Target, a HEPN domain-containing protein: MADDYLTGATYLMQAGAFRSCISTLIDEMDKTPNGMAAKFACLPAYFLASHDMELLLKAALLKRGTPLQQLKVPDVRHNLEKLAELLSGHVNISDTTLRLISALSPQHKQHFLRYGGPATLPHPRWLLEGLDEILQLCAVSGGGPNNSFKPKPLRGSA

Starting design, an 87-residue minibinder: SNYVEIDLSGLNSVEGVERVMDEFANKIVKEEPELKEVVEISKEIADNLPVEEVANIVNEIKDKGKTREAVILRTFLGFKVHKESLQ

In silico complex, binder last:
Amino acid sequence: MADDYLTGATYLMQAGAFRSCISTLIDEMDKTPNGMAAKFACLPAYFLASHDMELLLKAALLKRGTPLQQLKVPDVRHNLEKLAELLSGHVNISDTTLRLISALSPQHKQHFLRYGGPATLPHPRWLLEGLDEILQLCAVSGGGPNNSFKPKPLRGSA
Amino acid sequence: SNYVEIDLSGLNSVEGVERVMDEFANKIVKEEPELKEVVEISKEIADNLPVEEVANIVNEIKDKGKTREAVILRTFLGFKVHKESLQ
């Protein structure tokens, strides 16, 4: 359990580094639409977001007592939808963020990835909002209202 | 809209991802030849270090104001992350 807690803290720290890479990239894409980021980096942003979501979901689960060994099971280890399902047993995850997770998870959008053809994916700014929701669930681990601070929803609600 | 269309051709296999990565590297050098060494170094970093360490290096490069170098290394980092997810 102490090792599980330290692993969760490590995942959260690493997720922060990836979140910084993603947000800066998206800001550069928006600011300079004909620049290198916009030309070359949109697709890698989705890959980075999938990895970052995995780290955040695992960090949130570890903080809530899920054993690390349960997260290493092959059916779970890289399965964003399964990780989100497990986390939903502890906290509410918004429908918007669950849809983002499904769009990123290879097991639900794999017919596009499996066949290597065109795909319709969430706008990169929407990815940041989903990551921020899960990050907030990691940050409130035991002291106060766990859901009082939520990421802004992509649906435009106030 | 909140959705973007993206061509994922070649990205469902490690060999395909490596081919797309090489194509991106060639396009960067063709458009900005002064970045050839940065592209070569960035690929070497991404090939030889764990994804977490590469992400830290990207952020360090960005913090030092080397924005173009950070974009290049982030691009290879993203492809590396995806390639590892296929394995």

The site is a largely helical face of the target with a strand along one edge. The binder's first strand and flanking loops form backbone hydrogen bonds with that edge, from target G117 to H123. Binder helix 1 lies against target M36, K39 and F40, helix 3 runs along target Q14 to T24, and helix 4 crosses target L25, P44, F47, L48 and H51. All structures and binding outcomes here are computed, and none has been measured.

The starting design is the first lead, and each mutant is made from the current lead and compared with it. Edits always name binder residues.

The first mutant carries G78L, in helix 4, where the glycine only grazes target P44, F47 and L48. The edit is expected to reduce affinity sharply. The mutant cannot be placed on the target with confidence, so its contacts are unknown. A likely explanation is that the helix passes too close to this hydrophobic surface to leave room for a leucine side chain.

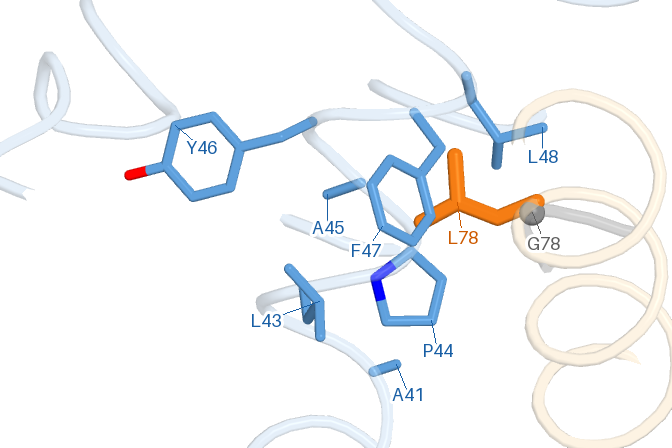
G78L is laid onto the lead's pose near target P44, F47 and L48, with the old residue in gray, the new side chain in orange and target residues in blue. Dashes in these pictures mark polar contacts in a single prediction; the description keeps to bonds found in a majority of the models.

One turn along helix 4, H82F replaces a histidine that rests on target F47. This mutant is expected to have reduced affinity. The phenylalanine keeps the F47 contact and reaches target K109, while binder K62 gains a hydrogen bond to target S20. Those additions do not explain the loss, though the position may prefer a smaller, more polar ring.

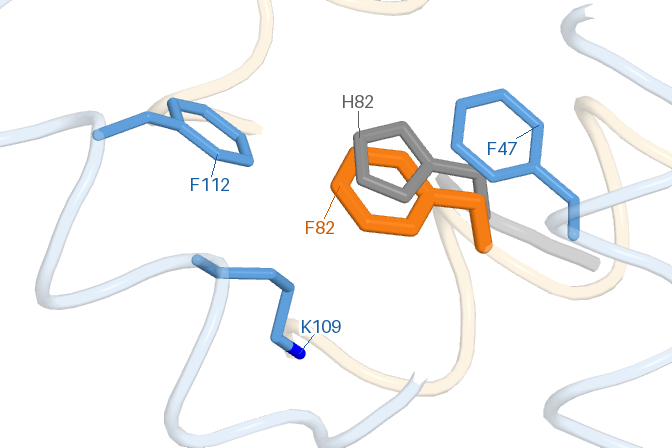
H82F is shown with target F47, K109 and F112.

F79G removes the helix 4 aromatic ring that lies against target P44 and F47. A reduction in affinity is expected, and the prediction yields no dependable pose. The ring probably supplies useful hydrophobic packing, and glycine, with its flexible backbone, may also make the helix less stable.

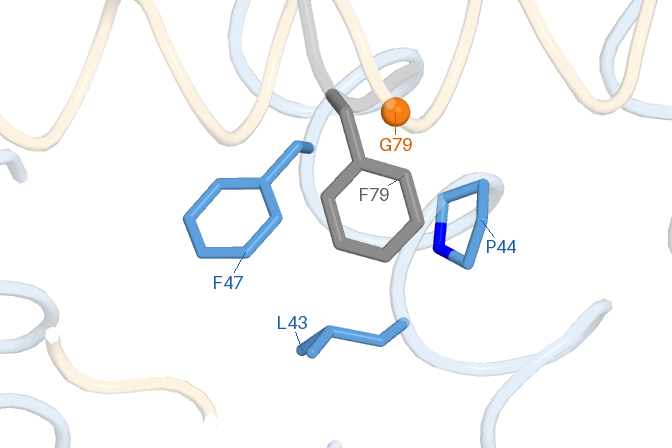
F79G is shown beside target L43, P44 and F47.

G78K puts a long, charged side chain in place of the glycine that skims target P44, F47 and L48. Affinity is expected to fall steeply, with no reliable placement of the binder. Burying a charge here would be costly, but the uncharged leucine fares similarly, so lack of space is the simpler inference for both.

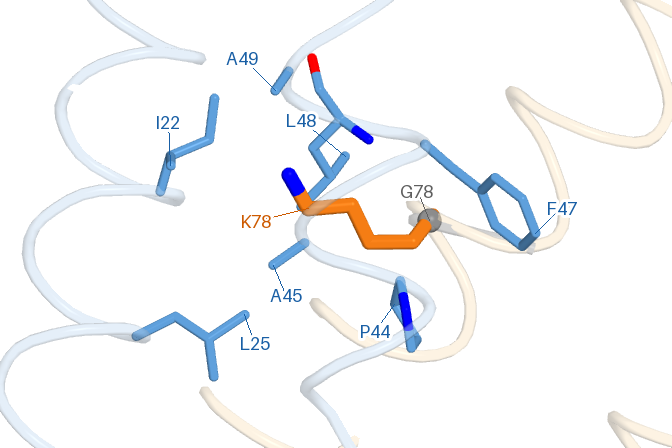
G78K is overlaid on the lead's pose among target L25, P44, F47 and L48.

In helix 3, A55W exchanges an alanine that sits against target F18 for tryptophan. The exchange is expected to reduce affinity greatly. No trustworthy complex emerges. The alanine's methyl group probably fills the space available next to F18, where an indole ring would push the two helices apart.

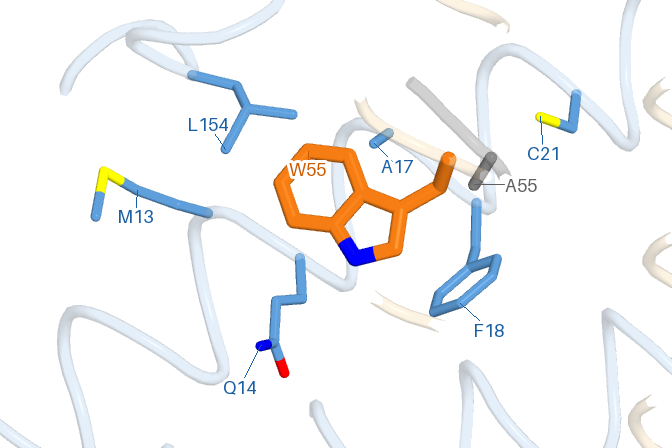
A55W is shown with target Q14, A17, F18 and C21.

V4G falls in the binder's first strand, where the valine makes a backbone hydrogen bond with target L121 and touches target H123. Expected affinity is much reduced, and the binding pose becomes uncertain. Glycine can form the same backbone bond in principle, which suggests that valine contributes through its packing and its preference for an extended strand.

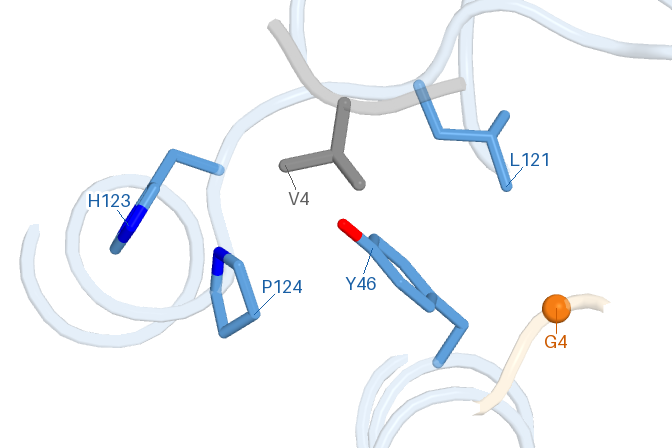
V4G is laid onto the lead's pose beside target Y46, L121 and H123.

E31L changes the helix 1 glutamate that forms a salt bridge with target K39. It is expected to reduce affinity by a wide margin. The model offers no firm pose from which to read new contacts. Leucine cannot pair with the lysine's positive charge, so loss of the salt bridge is a plausible cause.

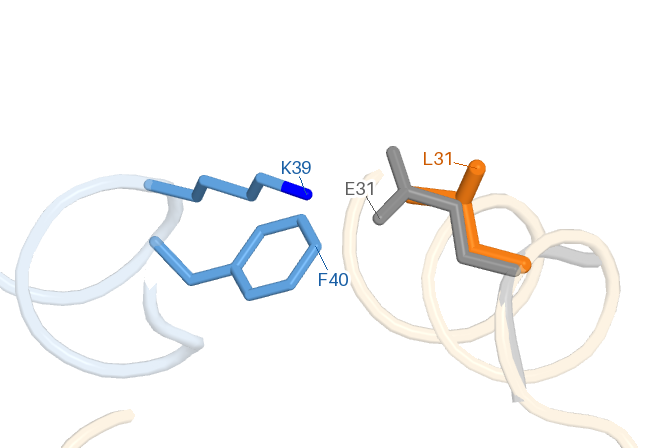
E31L is overlaid on the lead's pose next to target K39 and F40.

V58M lengthens the helix 3 side chain that meets target C21. The edit is expected to reduce affinity. Methionine still meets C21 and finds no new partner, while binder L8 loses its contact with target L113. The longer, more flexible chain may shift the binder a little without adding useful packing.

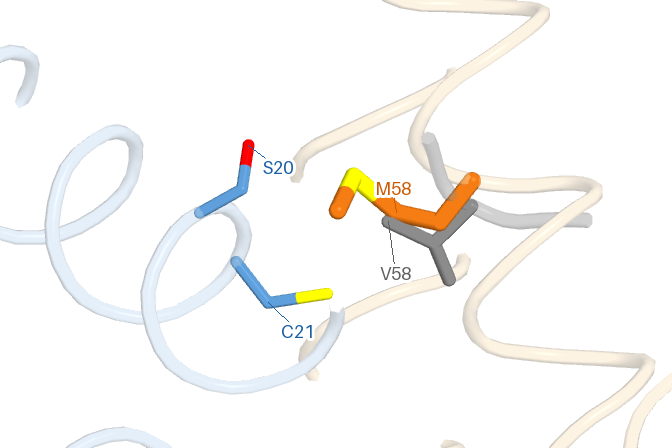
V58M is shown with target S20 and C21.

The next mutant combines K27E in helix 1 with V81A in helix 4. In the current lead, the lysine lies against target F40 and the valine against target H51. Together the edits are expected to enhance affinity, and both are carried forward as the current lead.

Binder E27 now touches target M36, and binder A81 only brushes target F47 and L48. Elsewhere, binder E23 gains a salt bridge with target K39, binder T75 contacts target F40 and hydrogen-bonds to its backbone, and binder L11 leaves target L43. A more negative helix 1 may suit the target's K39, and alanine may let helix 4 settle more comfortably. Neither edit is tested alone, so the gain belongs to the pair.

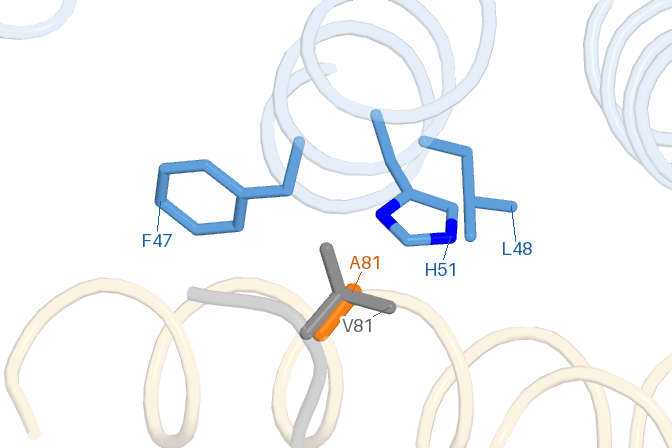
V81A is shown with target F47, L48 and H51.

H82N alters a histidine that, in the current lead, contacts both F47 and L113 of the target. A large reduction in affinity is expected. Asparagine keeps only the F47 contact, and binder T75 loses its hydrogen bond to target F40. Gains elsewhere, including a salt bridge from binder R68 to target E28, do not compensate. Polarity without the ring appears to be insufficient at this position.

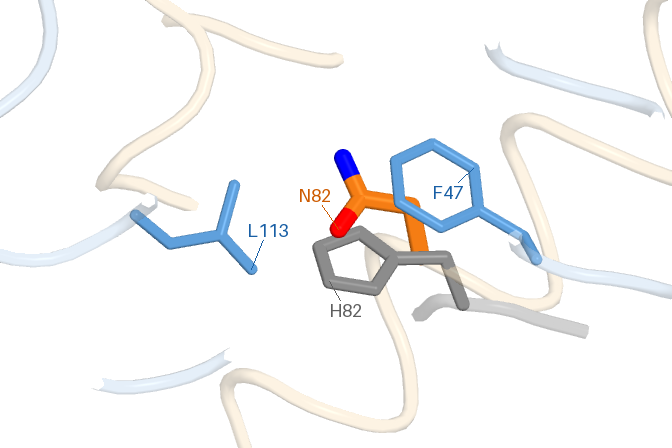
H82N is shown beside target F47 and L113.

E52G removes the helix 3 side chain that lies across target Q14 and F18. This is expected to reduce affinity. Glycine scarcely reaches F18, binder Y3 loses target W126, and binder K62 loses a hydrogen bond to target T24, although binder L11, E27 and R68 gain contacts. Thinner coverage of target F18 and a looser helix could both contribute.

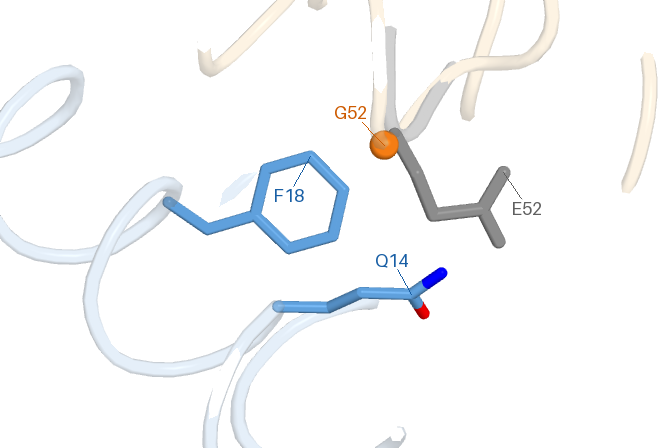
E52G is shown with target Q14 and F18.

H82F is now made on the lead containing E27 and A81, where the histidine touches target F47 and L113. Here too it is expected to reduce affinity. Phenylalanine retains both partners, but binder F79 loses its contact with target L43. The penalty is milder than for asparagine, consistent with an aromatic ring doing part of the histidine's job.

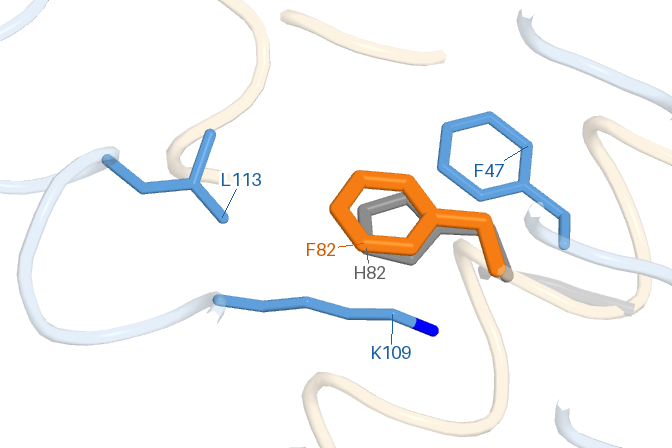
H82F is shown with target F47, K109 and L113.

N12V lies in the loop after the binder's first strand, where the asparagine touches target L113. The edit is expected to reduce affinity severely. Valine still touches L113, but binder H82 loses that residue and binder F79 loses target L43. Asparagine tolerates backbone shapes that a β-branched valine resists, so a change in the loop may be disturbing the packing of helix 4.

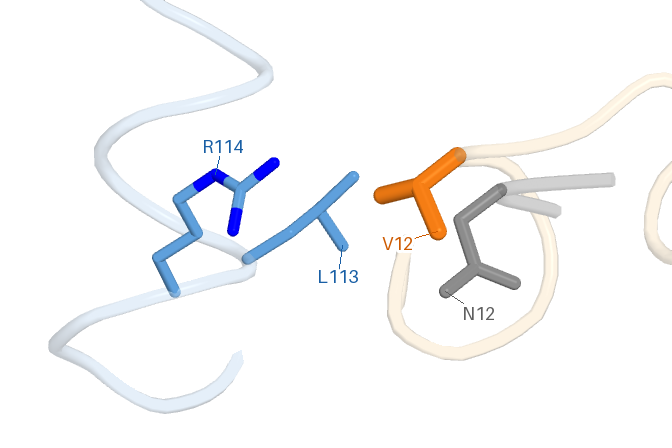
N12V is shown next to target L113 and R114.

A81W replaces the helix 4 alanine that makes only glancing contact with target F47 and L48. Affinity is expected to be greatly reduced. Tryptophan lies against target F47 and H51, and binder L11, H82 and L86 pick up contacts. However, binder I6 and L8 both lose target L43, and L8 also loses target L113. The large ring seems to gain local packing at the expense of the strand and loop.

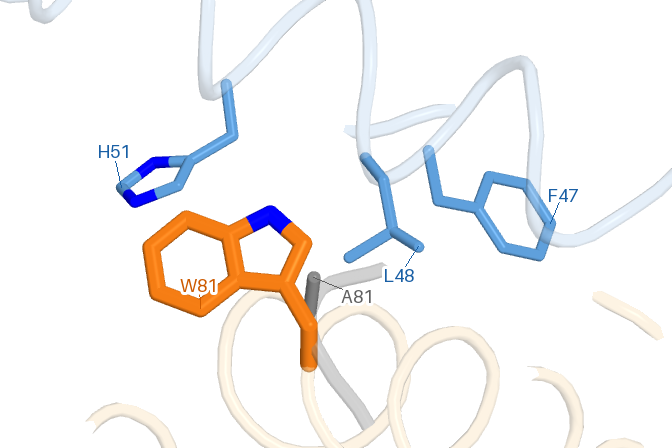
A81W is shown among target F47, L48 and H51.

H82I puts a branched aliphatic side chain where histidine meets target F47 and L113. It is expected to reduce affinity heavily, and the binder's position is no longer well defined. Isoleucine and asparagine both fare worse than phenylalanine, which suggests that a flat ring matters here, with histidine's size or polarity giving it a further advantage.

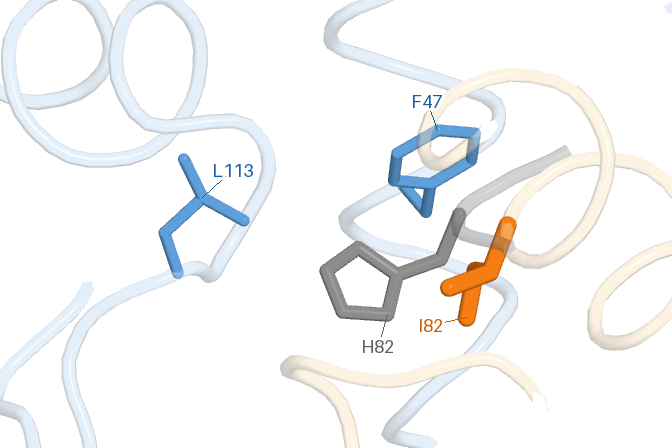
H82I is shown with target F47 and L113.

I6V shortens a side chain in the first strand by one carbon. The isoleucine contacts target L43 and Y46 and shares a backbone hydrogen bond with target A119. The edit is expected to enhance affinity, and it joins K27E and V81A in the current lead. Valine keeps the backbone bond and the L43 contact, and trades target Y46 for C42 and L121. It preserves the β-branching that suits a strand, and its smaller size may seat it better between the target's helix and strand.

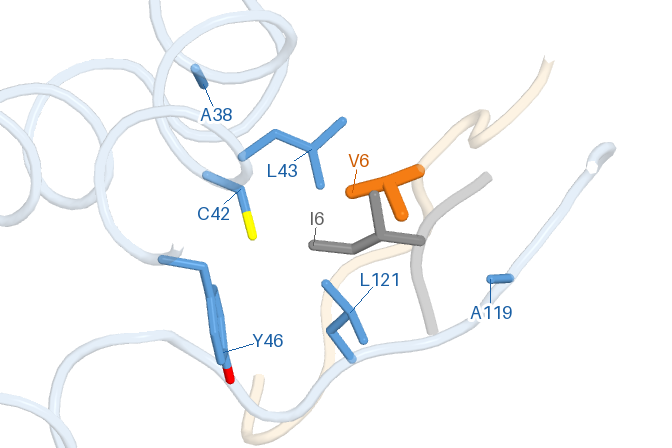
I6V is shown among target C42, L43, Y46, A119 and L121.

L11V changes a loop leucine that sits at the fringe of target L43, F47 and L113. Reduced affinity is expected. Valine retains only a faint contact with F47. The leucine's longer reach may be useful even where its contacts are light, or the loop may accommodate β-branching poorly.

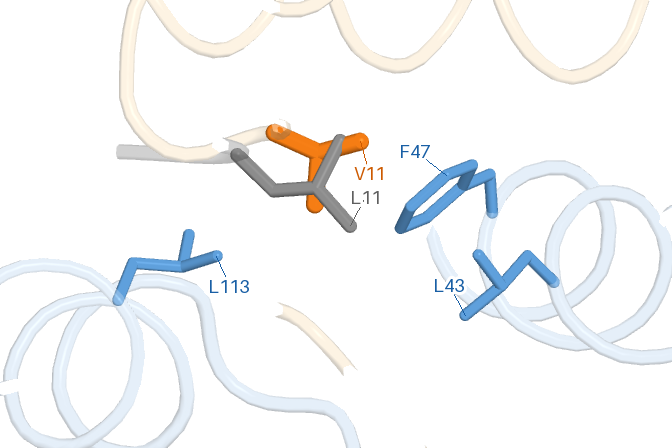
L11V is shown with target L43, F47 and L113.

T75I replaces the helix 4 threonine that rests on target F40 and P44. It is expected to enhance affinity greatly, and the mutant becomes the current lead. Isoleucine keeps both contacts and adds target A41. Swapping a hydroxyl for a larger hydrocarbon group probably suits this nonpolar patch. The surrounding packing also shifts: binder L11 gains target F47, binder I28 gains target M36, and binder E27 moves from target M36 to F40, while binder V71 and F79 lose target E28 and F40, respectively.

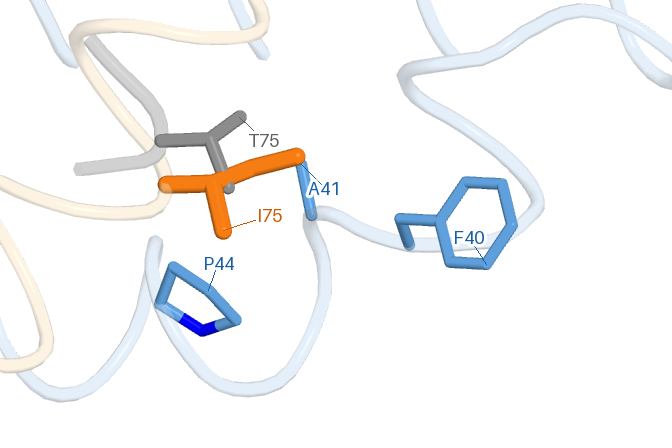
T75I is shown against target F40, A41 and P44.

The best design overall carries I6V, K27E, T75I and V81A. Its interface is confidently modelled, and its predicted affinity is far above that of the starting design.

Final sequence: SNYVEVDLSGLNSVEGVERVMDEFANEIVKEEPELKEVVEISKEIADNLPVEEVANIVNEIKDKGKTREAVILRIFLGFKAHKESLQ

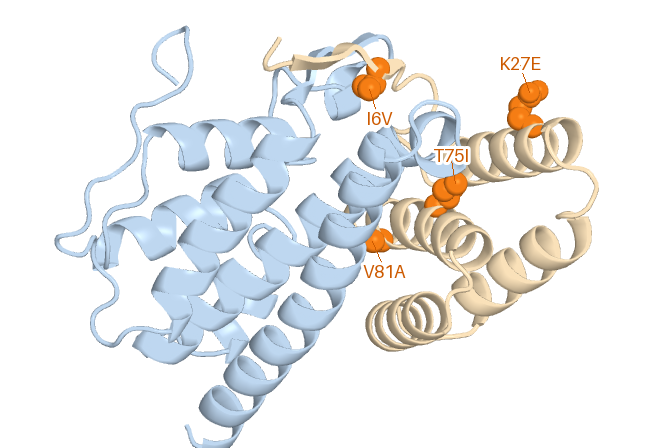
The final complex is shown with the target in pale blue, the binder in pale orange and the side chains changed by I6V, K27E, T75I and V81A as orange spheres.

For this target, the predictions favor a binder that pairs with the edge strand and fits closely over the neighboring hydrophobic helices. In the final model, binder N2, V4, V6 and L8 make backbone hydrogen bonds to target H123, L121, A119 and G117, respectively. Compact, β-branched side chains suit the strand, with valine preferred over glycine at binder position 4 and over isoleucine at 6. In the following loop, binder L11 and N12 are each favored over valine.

Along helix 4, the predictions favor side chains matched to the space available. Binder I75 covers target F40, A41 and P44, and binder F79 covers target P44 and F47. Between them, glycine is favored at 78. Histidine is the best residue tried at 82, against target F47. Alanine at 81, which touches target H51 in the final model, is supported only in combination with binder E27.

On the other helices, the preferred binder residues are an acidic E31 opposite target K39, E52 beside target Q14 and H51, a small A55 against target F18, and a compact V58 against target C21. Binder N59 and R74 add hydrogen bonds along target A17 to T24, though no edit tests them.

The predictions argue against bulk at binder positions 55, 78 and 81, against glycine at 4, 52 and 79, and against giving up the charge at 31. Extra contacts alone are a poor guide, since a side chain that touches more of the target can still lower predicted affinity.